# Mutations in a nanobody designed against a bacterial four helix bundle protein

Target, a bacterial four helix bundle protein: MSNNIIRDKSYKFALRIVKMYKYIVEEKKEYVLAKQLLRSGTSIGANVEEACAGQSKKDFISKLSIAQKESFETKYWLRLLKDSGIVEQRFVDSMLEDCEELIKIITKILVTTKANVK

Starting nanobody, numbered sequentially: QVQLVESGGALVQPGGSLRLSCAASGFTVRDYDMRWYRQAPGKEREWVATIFENSDVTAYEDSVKGRFTISRDDARNTVYLQMNSLKPEDTAVYYCAKEDGDYGFPGRYQSWGQGTQVTVSS

All structures and binding outcomes below are computed predictions, not measurements.

1. V57N and T58R alter CDR2, where Val57 grazes target Ser2 and Ile105, and Thr58 grazes target Lys108. The variant shows much poorer predicted binding than the starting nanobody, which remains the parent sequence. No reliable complex emerges, and such light contacts do not explain the loss.

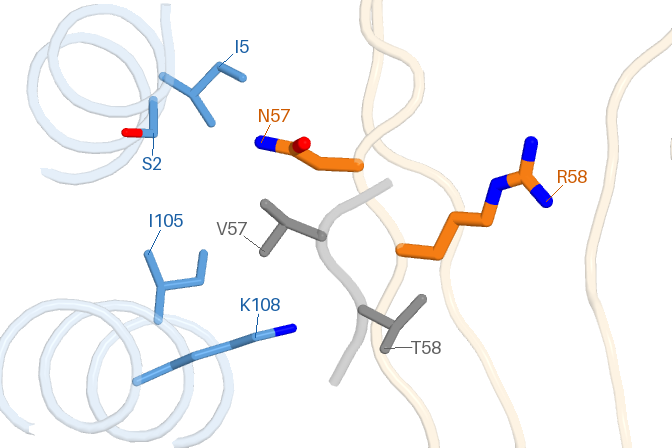
V57N and T58R with target Ser2, Ile105 and Lys108 (old side chains gray, new orange, target residues blue). Throughout, dashed lines are the polar contacts of just the one model drawn; the description keeps to bonds found in a majority of the models.

2. S55V, T58Q and P106T span two loops. Binder Ser55 and Thr58 brush target Ile5 and Lys108, respectively, while Pro106 in CDR3 rests on target Phe91 and makes backbone hydrogen bonds to Arg16 and Ser94. The predicted consequence is greatly weakened binding. The binder's placement becomes uncertain, perhaps partly because proline's ring helped shape CDR3.

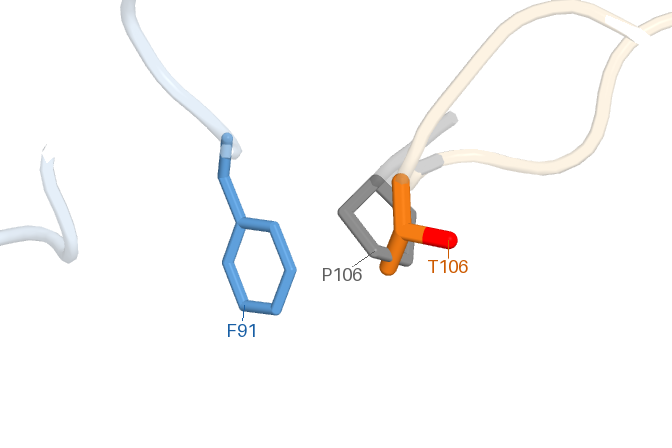
P106T with target Phe91.

3. F52N and S55Y replace Phe52, which lies against target Lys9, Glu101 and Ile105, and Ser55, near target Ile5. The binder is now expected to bind far less readily. It has no dependable modelled position, plausibly because small, polar asparagine cannot cover the surface that the ring did.

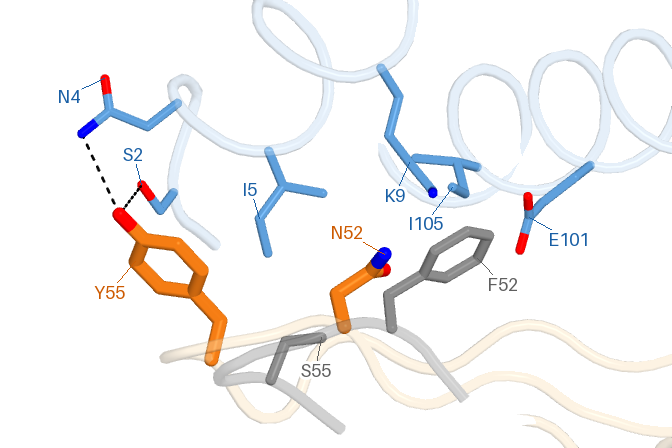
F52N and S55Y with target Ile5, Lys9, Glu101 and Ile105.

4. T50N and Y103F change Thr50, hydrogen-bonded to target Glu101, and Tyr103, which contacts target Lys12 and makes a backbone hydrogen bond to Lys19. If both were made, binding would probably be severely compromised. No credible complex is found. Asparagine may misalign the bond to Glu101, although neither mutation is tested alone.

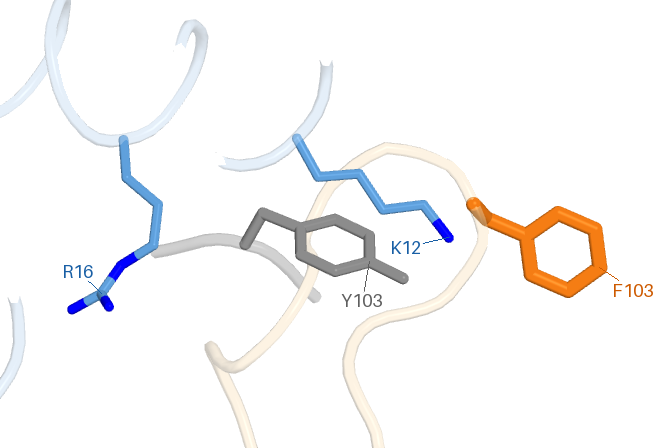
Y103F, superimposed on the parent's pose, with target Lys12 and Arg16.

5. F52I and F105Y affect Phe52, against target Lys9, Glu101 and Ile105, and Phe105, nestled among target Lys19, Met20, Tyr23, Phe91 and Met95. Modelled binding moves neither clearly up nor down, and the parent sequence stays. Ile52 contacts target Ile5, Lys9 and Ile105. Tyr105 leaves the target methionines and Phe91, touching Lys19, Lys22 and Tyr23 and hydrogen-bonding to the Lys19 backbone. With polar contacts also exchanged elsewhere, gains and losses may cancel.

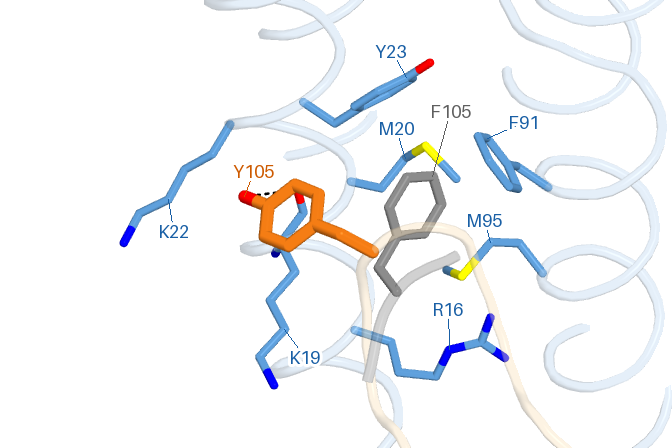
F105Y with target Lys19, Met20, Lys22, Tyr23, Phe91 and Met95.

6. F52W, G104D and P106F replace the same Phe52, along with Gly104 and Pro106, both backbone-bonded to target Arg16; the proline also meets target Phe91 and Ser94. The variant shows better predicted binding and becomes the parent sequence. Trp52 spreads across target Ile5, Ile6, Lys9, Leu102 and Ile105 and hydrogen-bonds to Glu101. Phe106 contacts target Tyr23 and Phe91, while Asp104 has no stable partner. Tryptophan's broad ring and NH donor seem suited to a nonpolar patch bordered by glutamate, though its contribution is not isolated.

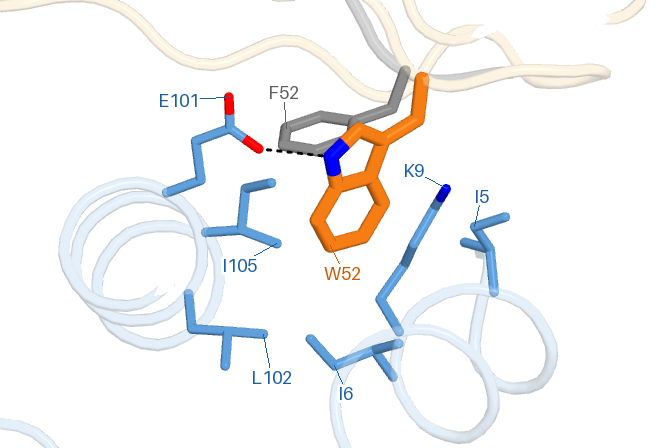
F52W with target Ile5, Ile6, Lys9, Glu101, Leu102 and Ile105.

7. Y103L and F106R exchange Tyr103, now against target Arg16, and Phe106, against target Tyr23 and Phe91. The predicted consequence is strengthened binding, and both mutations are carried forward. Leu103 still touches target Arg16, and Arg106 retains only the contact with target Phe91. These contacts do not account for the gain.

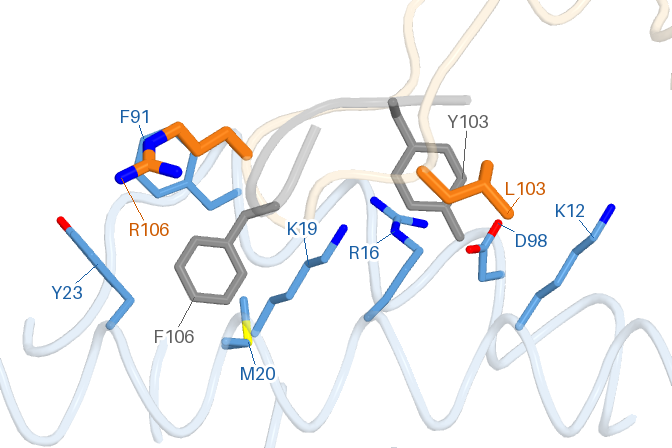
Y103L and F106R with target Arg16, Tyr23 and Phe91.

8. L103Y and G107P change Leu103, against target Arg16, and Gly107, which skims target Arg16 and Ser94. The binder is now predicted to bind far less readily. It cannot be placed reliably. Since earlier parents accommodate Tyr103, the likelier cause is proline restricting the CDR3 backbone.

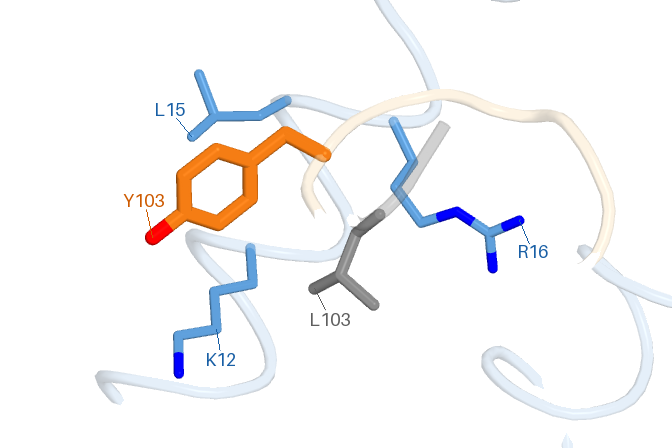
L103Y with target Lys12, Leu15 and Arg16.

9. L103E and G107N replace the same two residues beside target Arg16. If both were made, binding would probably be about the same, so the parent sequence is kept. Glu103 forms a salt bridge with target Arg16, while Asn107 remains peripheral. The cost of stripping water from the charges may offset the new bridge.

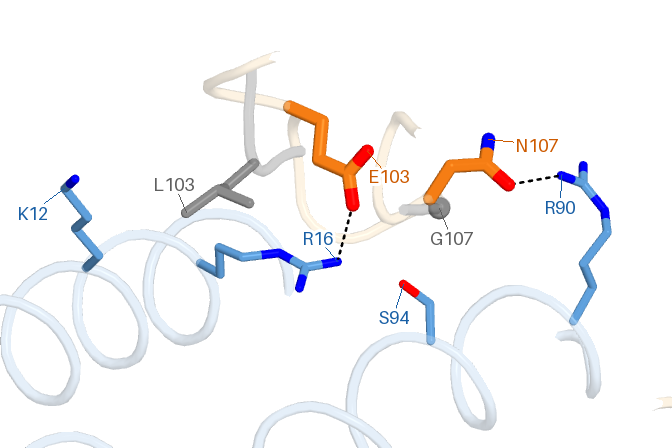
L103E and G107N with target Arg16 and Ser94.

10. T50R and T58I replace threonines hydrogen-bonded to target Glu101 and Lys108, respectively. Relative to the parent sequence, modelled binding moves sharply downward. No convincing complex results. Arginine may be too long for this site despite complementing the glutamate's charge, and isoleucine lacks a hydrogen-bonding side chain.

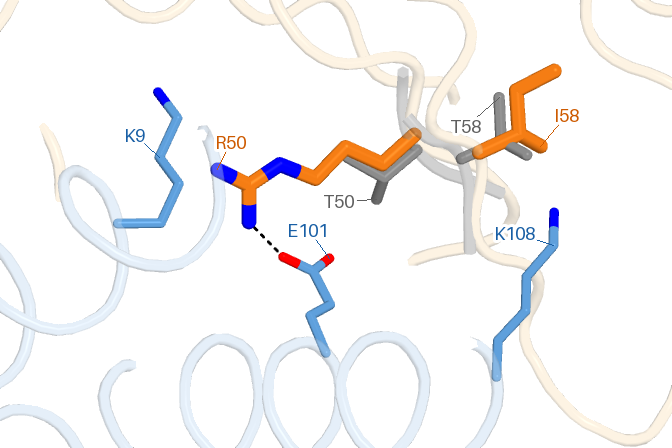
T50R and T58I with target Lys9, Glu101 and Lys108.

11. T50D, W52P and F105H alter two partners of target Glu101, Thr50 and Trp52, as well as Phe105 beside target Met20 and Tyr23. The variant shows much poorer predicted binding. Its orientation is unresolved, and each mutation could contribute: aspartate by repelling Glu101, proline by uncovering nonpolar surface, and histidine by bringing polarity to a hydrophobic site.

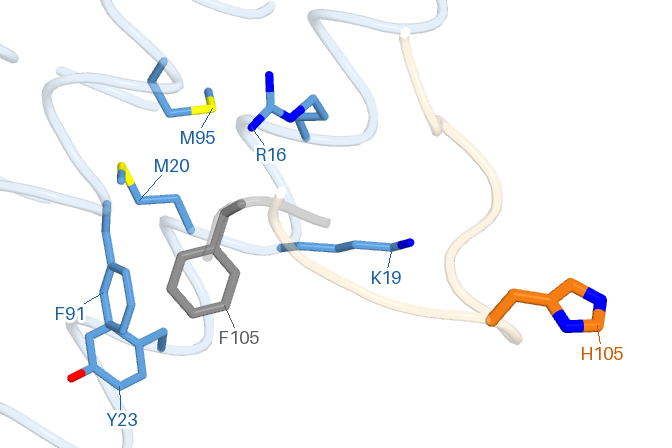
F105H, superimposed on the parent's pose, with target Met20, Tyr23 and Phe91.

12. R35G and F105R replace Arg35 in CDR1, salt-bridged to target Glu101, and Phe105, among target Met20, Tyr23, Phe91 and Met95. The computed consequence is greatly weakened binding. No trustworthy arrangement appears, plausibly because one mutation deletes a charge pair and the other puts charge into nonpolar surroundings.

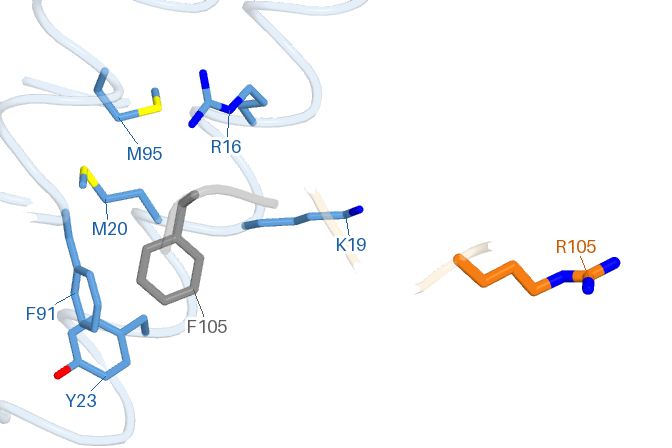
F105R, superimposed on the parent's pose, with target Met20, Phe91 and Met95.

13. L103N and R106F change Leu103, against target Arg16, and Arg106, against target Phe91. The binder is now expected to bind more readily, and this design becomes the parent sequence. Both contacts persist, and Asn103 adds a backbone hydrogen bond to target Lys19. Binder Glu44 gains a hydrogen bond to target Gln89, and binder Arg108 a salt bridge to target Glu101. Because design 7 improves with the opposite exchange at 106, the benefit may lie in how the whole loop settles.

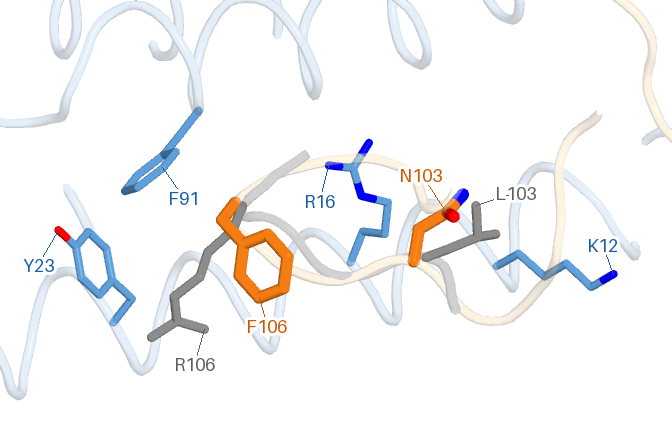
L103N and R106F with target Arg16, Tyr23 and Phe91.

14. V57I, T58I and F105L replace Val57, against target Ile105; Thr58, backbone-bonded to target Lys108; and Phe105, among target Lys19, Met20, Tyr23 and Phe91. If these were made, binding would probably be severely compromised. Ile57 additionally reaches target Ile5, but Ile58 loses the hydrogen bond and Leu105 merely grazes target Arg16. Leucine's departure from the patch suggests that ring shape matters there as well as hydrophobicity.

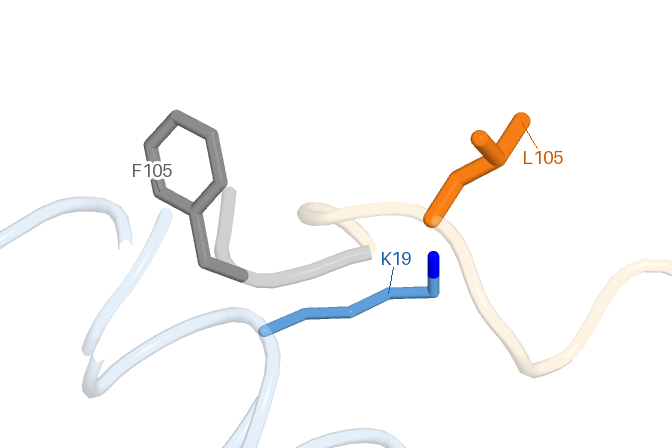
F105L with target Lys19, the parent superimposed on the new pose.

15. D104N and R108G change Asp104, now backbone-bonded to target Arg16, and Arg108, which pairs with target Glu97, Asp98 and Glu101 and makes a backbone hydrogen bond to Ser94. Modelled binding falls far below that of the parent sequence. The complex is poorly defined. Losing arginine's salt bridges is a likely cause, although D104N may contribute.

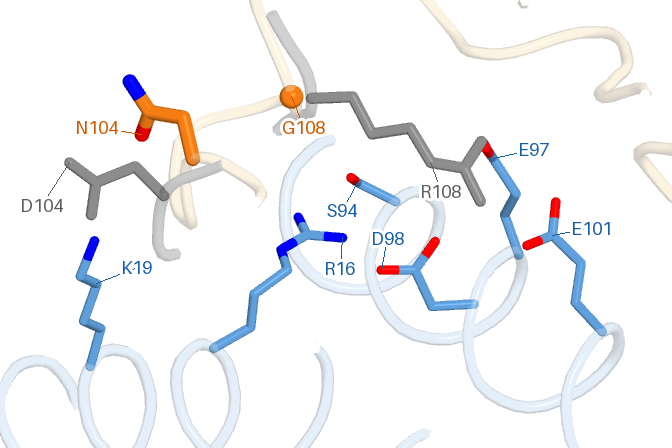
D104N and R108G with target Arg16, Glu97, Asp98 and Glu101.

16. W52F, F106R and R108P replace Trp52, in the patch around target Ile105; Phe106, on target Phe91; and Arg108, at the target's acidic cluster. The variant shows much poorer predicted binding. The binder shifts: Phe52 contacts only target Ile5, Arg106 stays on target Phe91, and Pro108 just reaches target Ser94. Binder Tyr37 also loses target Glu97. The smaller ring and missing salt bridges probably both matter.

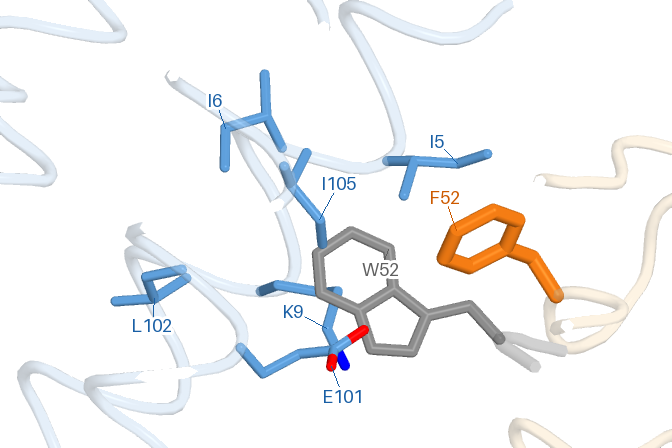
W52F with target Ile5, Ile6, Lys9, Glu101, Leu102 and Ile105.

Design 13 is the best overall, carrying F52W, Y103N, G104D and P106F. Its interface is confidently modelled, and its predicted binding is far better than the starting nanobody's.

Final sequence: QVQLVESGGALVQPGGSLRLSCAASGFTVRDYDMRWYRQAPGKEREWVATIWENSDVTAYEDSVKGRFTISRDDARNTVYLQMNSLKPEDTAVYYCAKEDGDNDFFGRYQSWGQGTQVTVSS

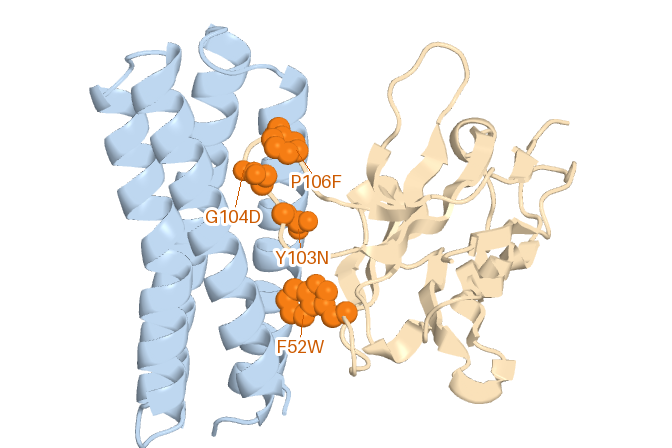
The final complex, with the target pale blue, the binder pale orange and side chains that differ from the start as orange spheres.

The predictions favor aromatic binder residues on two nonpolar target patches: tryptophan at 52, covering Ile5, Ile6, Leu102 and Ile105, and phenylalanine at 105, against Met20, Tyr23 and Phe91. Ile52 with Tyr105 is tolerated in the starting nanobody. The target's acidic Glu97, Asp98 and Glu101 are best met by positive charges and hydrogen-bond donors, namely binder Arg35, Arg108, Tyr37 and Thr50. Binder positions 103 and 106 accept varied chemistry, with asparagine and phenylalanine the best pairing tried. Although the evidence comes from combined mutations, the predictions disfavor replacing Thr50, Thr58, Arg35 or Arg108, and placing asparagine or proline at 52, histidine, arginine or leucine at 105, or proline at 107.